# A minibinder against an archaeal DUF559 domain-containing protein

The surface we are looking at belongs to a DUF559 domain-containing protein from Archaea. It takes in a helix, where arginines stand among hydrophobic side chains, a largely nonpolar strand, nearby loops and the edge of another helix. Our binder, 74 residues long, covers it mainly with its third and fourth helices. Every structure here, and every gain, loss or tie, is computed rather than measured.

The target sequence is: MKGMDSKEADKLEGITSELSRRGVIVLMHRPTRWGYVVDAVIPSSKIVILKMPDLTKQARVAISQFRDMINRLEGDGYQVMVIPKSYMDEAQVKAFCDRIASVPAPATA

The starting binder is: SKSEEALAAYERMKPGLPEEKRERLRRLLEIARAKEDSDELILVIIIGKINAANGPDSPWFAEAMRVLEEFANE

Co-folded model of the target and the binder:
């Protein structure tokens, strides 16, 4: 019954589940001071997860806005990781979490 | 300039790219620079960030390359 889709297209459940198994906290749908909402944040490694923008309409506007968002997040010291808007299978989730685990903690944070 | 930024992004990812992806991206970058198309150049910069975070074998790299190719063919 909880198809998890009732969370309204939060497609990060696999990642959250695996990171939780690894003892990593993931914060979902975090607003930023610039007015946009990032899909997920991993505070321990200062990682932001963004879904690929919809490029079927106004692709040029979407590209420009996406770059601006990445630049601002990186300016605040975050590493930005990009995932698809759609489903990730188990192997993709594990590989993604392995890459997160390989990111060094901020040295001076 | 965006052209110089895109070239720098390509040069940073070049050593780690498989031959086929490197040649394809090089060609698309040359087209984008010759056209002076800001959006294509920005997309090359974004591809560089996907490569750094997720690697060149990720489906997200492939998706971004496909969109870049669509822009080039317009």
């Amino acid at each position: 019954m909880k198809g998890m889709d009732s969370k309204e297209a939060d497609k990060l459940e696999g990642i959250t589940s695996e990171l939780s198994r690894r003892g990593v906290i993931v914060l979902m749908h975090r607003p930023t001071r610039w007015g946009y909402v990032v899909d997920a944040v991993i505070p321990s490694s200062k990682i932001v997860i963004l879904k690929m923008p919809d490029l079927t309409k106004q692709a040029r506007v979407a590209i420009s806005q996406f770059r601006d968002m990445i630049n601002r997040l990186e300016g605040d010291g975050y590493q930005v990781m990009v995932i698809p808007k759609s489903y990730m299978d188990e192997a993709q989730v594990k590989a993604f979490c392995d890459r997160i685990a390989s990111v060094p903690a901020p040295a001076t944070a | 300039s965006k052209s110089e930024e895109a070239l720098a992004a390509y040069e940073r990812m070049k050593p780690g790219l498989p031959e086929e992806k490197r040649e394809r991206l090089r060609r698309l970058l040359e087209i984008a620079r010759a056209k002076e198309d800001s959006d294509e150049l920005i997309l090359v910069i974004i591809i560089g960030k996907i490569n750094a975070a997720n690697g060149p074998d990720s489906p997200w790299f492939a998706e971004a390359m496909r969109v870049l190719e669509e822009f080039a063919n317009e």

At the outset, the binder's Asp37, Asp39 and Glu74 form salt bridges with target Arg60. Binder Ile42, Leu43, Ile46 and Phe71 lie along the target helix, while Ile50 and Ala53 meet the strand. The target has a Glu74 of its own, which pairs with binder Lys49. We compare each mutant with the baseline, meaning the best design so far.

1. The asparagine 54 to leucine mutant's predicted affinity for the target decreases. Binder Asn54, on the third helix, only grazes target Val82, Phe96 and Arg99, and the leucine version cannot be placed reliably on the target. Such faint contacts do not explain the loss, and we keep the starting design.

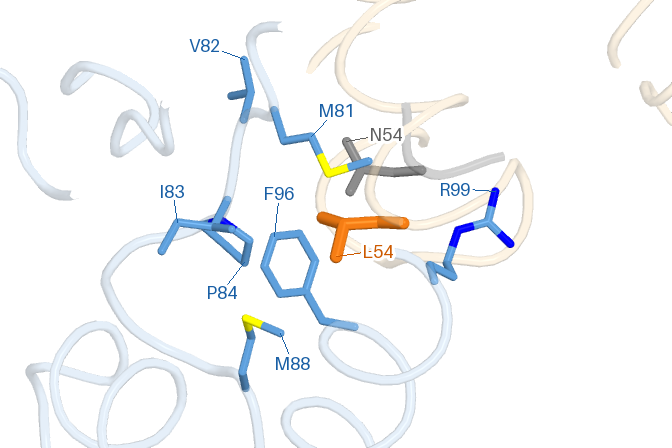
Asparagine 54 to leucine near target Val82, Phe96 and Arg99, with the old side chain gray, the new one orange and target residues blue. Throughout, dashed lines are the polar contacts of just the one model drawn; some don't hold up in repeat predictions, and the text doesn't count them.

2. Against the target, isoleucine 42 to aspartate with alanine 53 to serine makes for a far better predicted binder. Both sit on the third helix. Ile42 lies against target Ile63 and Arg67, whereas Asp42 leaves Ile63 and forms a salt bridge with the arginine. Ser53 keeps alanine's contact with target Met81, adds Val82 and Phe96, and hydrogen bonds to the Val82 backbone. Either new polar pairing could be responsible, and both changes enter the baseline.

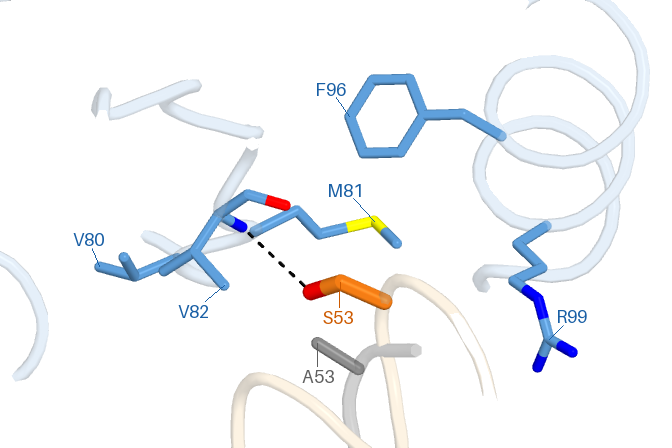
Alanine 53 to serine, beside target Met81, Val82 and Phe96.

3. Predicted affinity for the tryptophan 60 to glutamate mutant stays about the same. Trp60, on the binder's fourth helix, rests against target Pro84, Met88 and Gln92. Glutamate keeps Pro84 and hydrogen bonds to target Lys85 and Ser86, while binder Glu63 pairs with that lysine. The polar gains may offset the lost packing. The baseline stands.

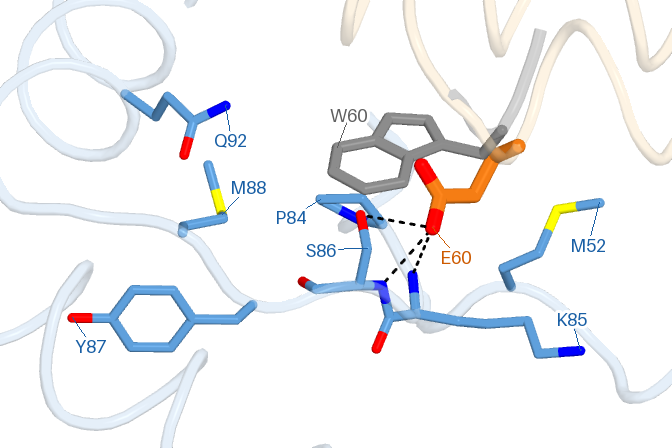
Tryptophan 60 to glutamate, with target Pro84, Lys85, Ser86 and Met88.

4. The verdict on isoleucine 50 to tyrosine with tryptophan 60 to leucine is reduced predicted binding. On the third helix, Tyr50 retains target Met52 and adds Val82, but binder Lys49 loses that valine. Leu60 touches target Met52 in place of Pro84, Met88 and Gln92. Crowding by tyrosine or poorer coverage by leucine might be the cost, and neither is kept.

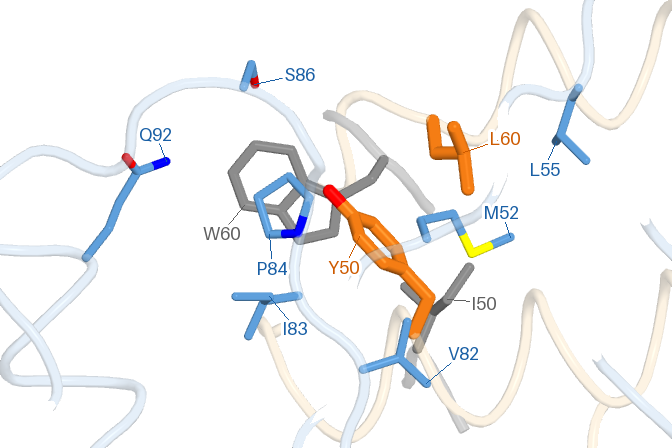
Isoleucine 50 to tyrosine and tryptophan 60 to leucine, around target Met52, Val82 and Pro84.

5. The isoleucine 45 to glutamate mutant's computed affinity decreases. Ile45, on the third helix, leans on target Arg67, and glutamate adds a salt bridge to that contact. But the binder shifts, gaining hydrogen bonds to target Asn71 and Val80 while giving up packing at Met52 and Val82. The new charge pair apparently does not pay for the rearrangement, so isoleucine stays.

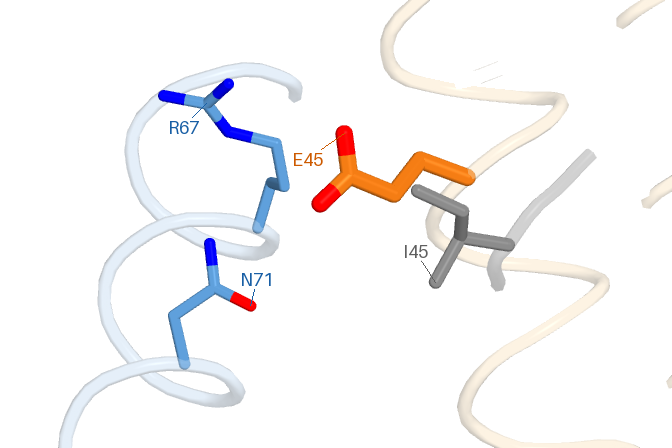
Isoleucine 45 to glutamate, facing target Arg67 and Asn71.

6. Aspartate 42 to proline with asparagine 54 to tyrosine makes for a far worse binder in the prediction. In the baseline, Asp42 pairs with target Arg67, and Asn54 now hydrogen bonds to the backbone of target Val82. The mutant has no dependable bound arrangement. Proline may distort the helix and tyrosine may be too bulky, but we cannot separate their effects.

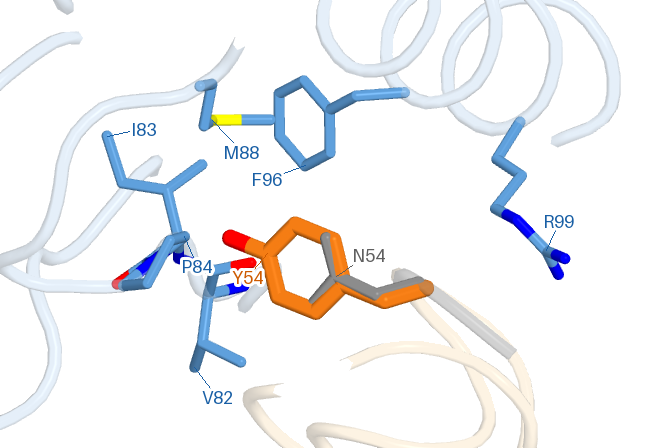
Asparagine 54 to tyrosine, overlaid on the baseline pose near target Val82, Pro84 and Phe96.

7. Predicted affinity for isoleucine 45 to tryptophan with glutamate 63 to tryptophan goes down sharply. Binder Ile45 contacts target Arg67, while Glu63, on the fourth helix, just brushes target Leu55 and Thr56. The large rings may not fit, though the mutant's placement is too uncertain to show it.

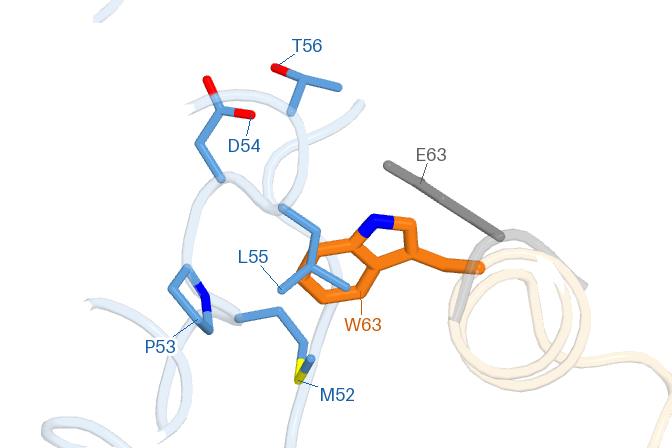
Glutamate 63 to tryptophan, overlaid on the baseline pose near target Met52, Leu55 and Thr56.

8. The verdict on asparagine 54 to leucine, made on the current baseline, is improved predicted binding. Leucine trades the hydrogen bond to target Val82 for nonpolar contact with target Pro84. This same change hurts the starting design, so its value depends on Asp42, Ser53 or both. Perhaps Ser53 secures the strand and frees its neighbor to pack. Leu54 joins the baseline.

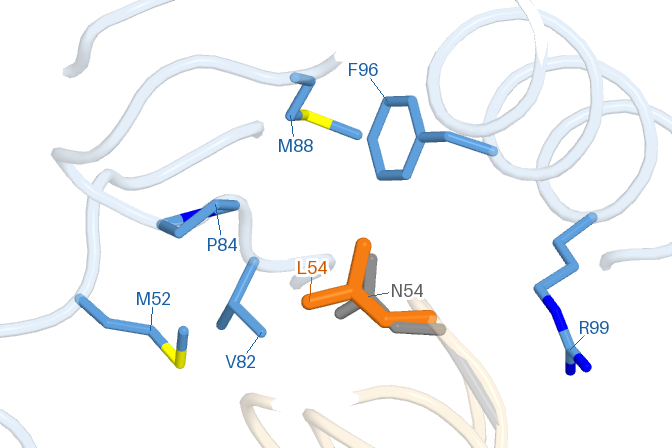
Asparagine 54 to leucine, among target Val82, Pro84 and Phe96.

9. With leucine 43 to glutamate and glutamate 74 to glutamine, modelled affinity decreases greatly. Position 43, on the third helix, still meets target Ile63, but now presses a charge against a hydrophobic side chain. At the binder's tail, neutral Gln74 loses the salt bridge to target Arg60. Both are plausible penalties, and we keep neither change.

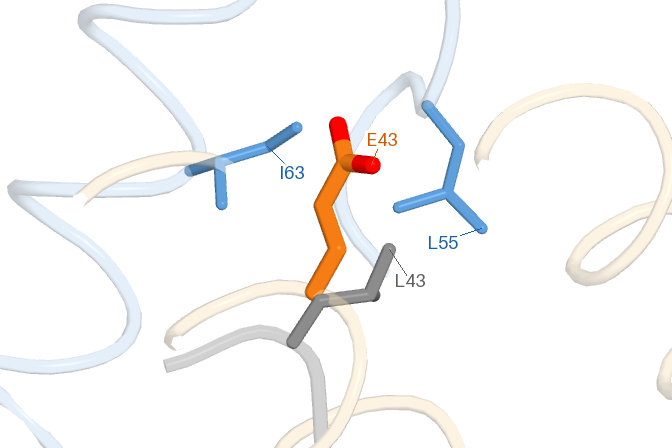
Leucine 43 to glutamate, with target Leu55 and Ile63.

10. Against the target, aspartate 39 to glutamate with serine 53 to tyrosine makes for a much poorer predicted binder. Glu39, early in the third helix, preserves the salt bridge to target Arg60. Tyr53 lies against target Phe96 and Arg99, abandoning serine's hold on Met81 and Val82. That casts suspicion on the tyrosine, although it is not tested alone.

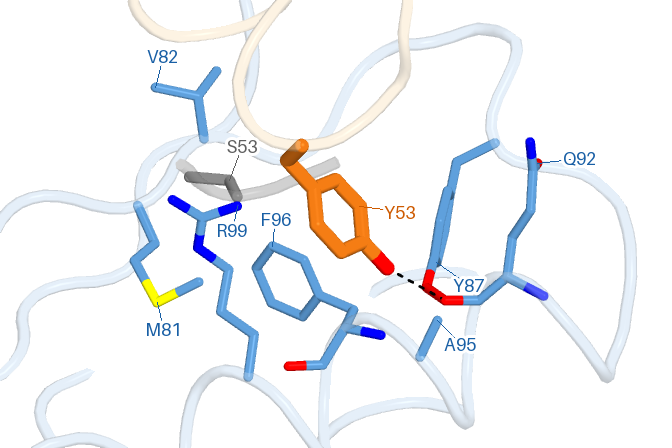
Serine 53 to tyrosine, with target Met81, Val82, Phe96 and Arg99.

11. Predicted affinity for the glutamate 40 to alanine mutant goes down. Glu40, on the third helix, hardly reaches target Arg60, and alanine makes no lasting contact. Binder Ser53 also loses target Met81, and binder Trp60 loses a hydrogen bond to target Ser86. Since charges attract at a distance, the glutamate may help even without a salt bridge.

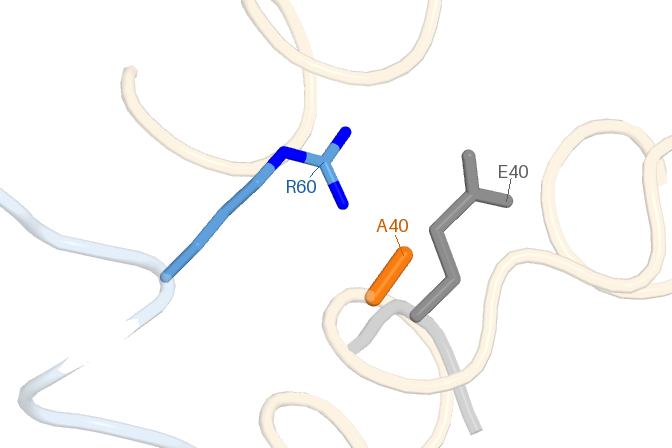
Glutamate 40 to alanine, near target Arg60.

12. The verdict on aspartate 42 to proline with phenylalanine 71 to asparagine is greatly reduced predicted binding. The changes remove the acid paired with target Arg67 and the fourth-helix ring covering target Arg60 and Ile63. No trustworthy complex emerges, so helix strain and lost hydrophobic cover remain inferences.

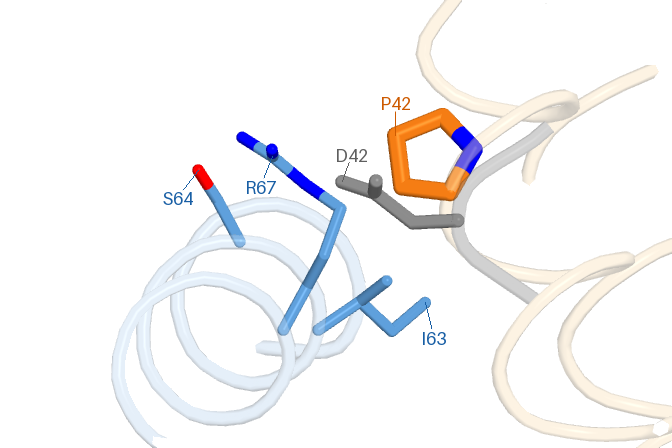
Aspartate 42 to proline, with target Ile63, Ser64 and Arg67.

13. With aspartate 37 to alanine and leucine 54 to glycine, expected affinity decreases. The binder loop carrying position 37 loses its salt bridge to target Arg60, although binder Glu40 steps in. Glycine has no side chain to lay against target Pro84 and only skims Arg99. Either loss could matter, and the baseline holds.

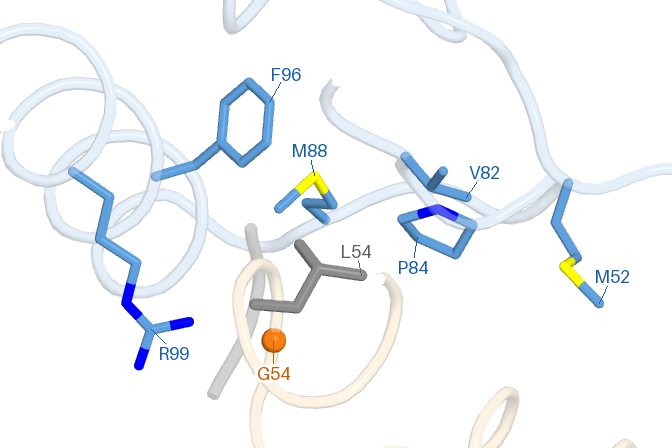
Leucine 54 to glycine, near target Val82, Pro84 and Arg99.

14. Lysine 49 to phenylalanine with phenylalanine 71 to glutamate makes for a far worse modelled binder. Lys49, on the third helix, stretches over target Ile70 and Val82 and pairs with target Glu74, which phenylalanine cannot do. Glutamate at binder position 71 replaces the ring on target Ile63 with a charge. Both look mismatched, but we have no reliable placement to inspect.

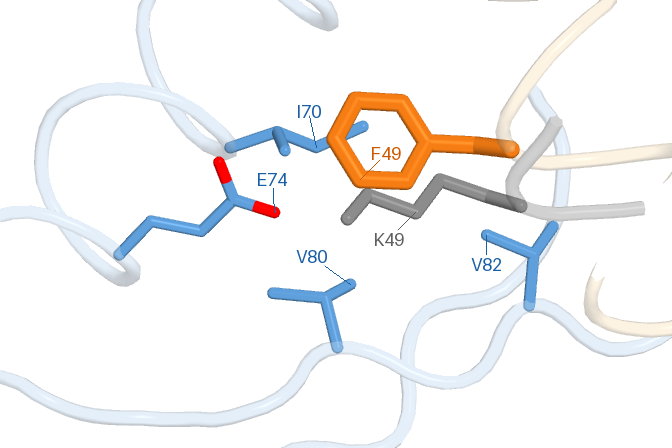
Lysine 49 to phenylalanine, with target Ile70, Glu74 and Val82.

15. Predicted affinity for leucine 54 to lysine with glutamate 74 to glutamine goes down steeply. Lys54 makes only glancing contact around target Pro84, where leucine sits snugly. Binder Gln74 offers target Arg60 a hydrogen bond in place of a salt bridge. The interface seems to loosen at both ends.

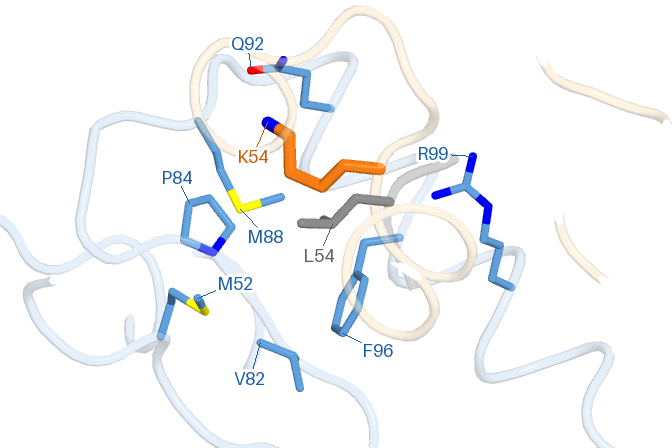
Leucine 54 to lysine, among target Pro84, Met88, Gln92 and Arg99.

16. The verdict on aspartate 39 to tyrosine with alanine 64 to aspartate is much weaker computed binding. Tyr39 spreads over target Lys57, Arg60 and Ile63 and hydrogen bonds to nearby backbone, but forfeits the salt bridge to Arg60. Position 64, on the binder's fourth helix, scarcely meets the target either way. The added contacts may be a poor substitute for the charge pair, though Asp64 could carry its own cost.

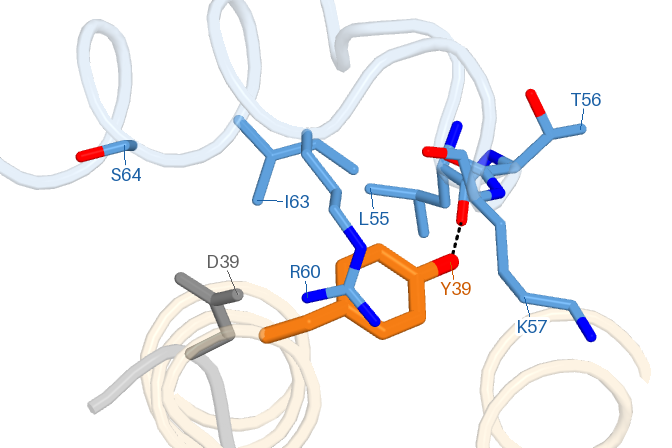
Aspartate 39 to tyrosine, with target Leu55, Thr56, Lys57 and Arg60.

17. With aspartate 39 to tryptophan and glycine 55 to aspartate, predicted affinity decreases by a wide margin. Trp39 covers target Lys57, Arg60 and Ile63 without the salt bridge, and binder Ser53 loses its hydrogen bond to target Val82. Binder position 55, in a loop, remains at the fringe of target Arg99. This again suggests that position 39 needs an acid, although losing a flexible glycine may also hurt.

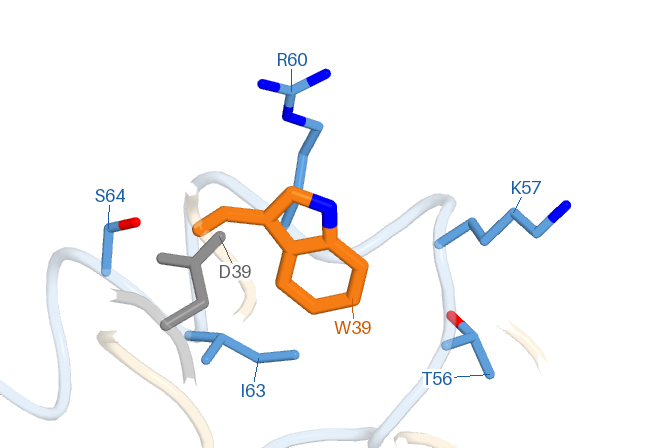
Aspartate 39 to tryptophan, with target Lys57, Arg60 and Ile63.

18. Against the target, aspartate 42 to serine with tryptophan 60 to glutamate makes for a better predicted binder. Ser42 still touches target Arg67, without the salt bridge. Glu60 keeps tryptophan's current contacts with target Met52 and Pro84, but drops Gln92 and the hydrogen bond to Ser86. These contacts do not explain the gain. Glu60 alone is roughly neutral on an earlier baseline, but neither change is isolated on this one. Both are carried forward.

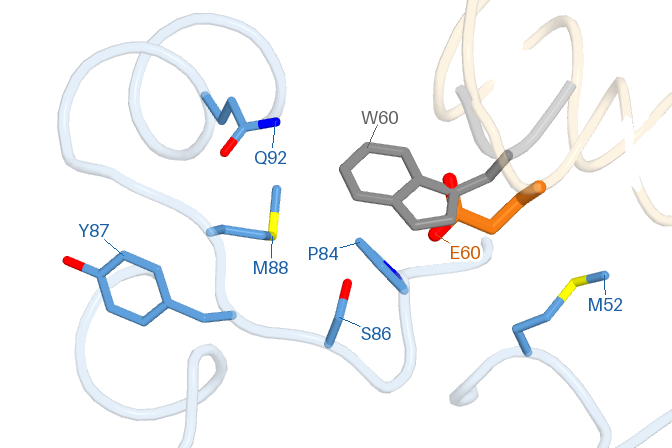
Tryptophan 60 to glutamate, near target Met52, Pro84, Ser86 and Gln92.

19. Predicted affinity for leucine 54 to tyrosine with glutamate 63 to leucine goes down a long way. Tyr54 keeps target Pro84 and adds Ile83 and Phe96, while Leu63 turns a passing contact with target Leu55 into a close one. However, binder Ser53 loses target Met81, and binder Val67 loses target Leu55. The newcomers may be displacing their neighbors, and we keep neither.

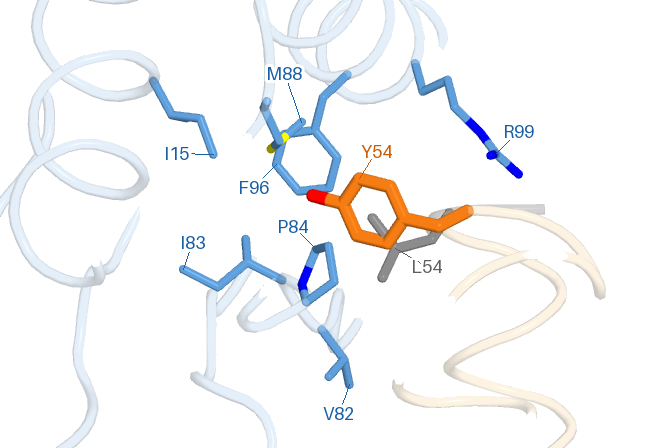
Leucine 54 to tyrosine, with target Ile83, Pro84 and Phe96.

The best design overall is therefore mutant 18, which differs from the start by Ser42, Ser53, Leu54 and Glu60. It is predicted to bind far better than the starting design, and its interface is modelled with confidence.

Its sequence is: SKSEEALAAYERMKPGLPEEKRERLRRLLEIARAKEDSDELSLVIIIGKINASLGPDSPEFAEAMRVLEEFANE

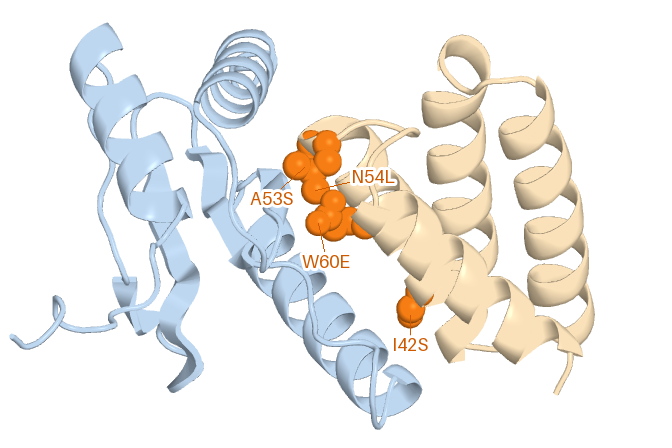
The whole final complex, with the target pale blue, the binder pale orange and the side chains that differ from the start as orange spheres.

So what does this target want from a binder? Around target Arg60, the predictions favor acids, at binder positions 37, 39 and 74, with Glu40 in support. Along the target helix, they favor hydrophobic side chains, the binder's Leu43, Ile45, Ile46 and Phe71, together with Lys49 to meet target Glu74. Binder Ile50 and Val67 extend that nonpolar cover to target Met52 and Leu55.

At the strand, the favored combination is a small hydrogen bond donor at binder position 53, reaching the backbone of target Val82, and leucine at 54 against target Pro84. That leucine helps only once positions 42 and 53 have changed. The higher-ranked designs carry a small polar residue at binder position 42, which need not be charged, and position 60 accepts either tryptophan or glutamate.

The predictions disfavor mutants with proline in the binder's third helix, aromatic rings at its positions 39, 53 or 54, or charges in place of its hydrophobic residues at 43, 45, 54 or 71. Much of this evidence comes from paired changes, so the overall pattern is firmer than the case against any single residue.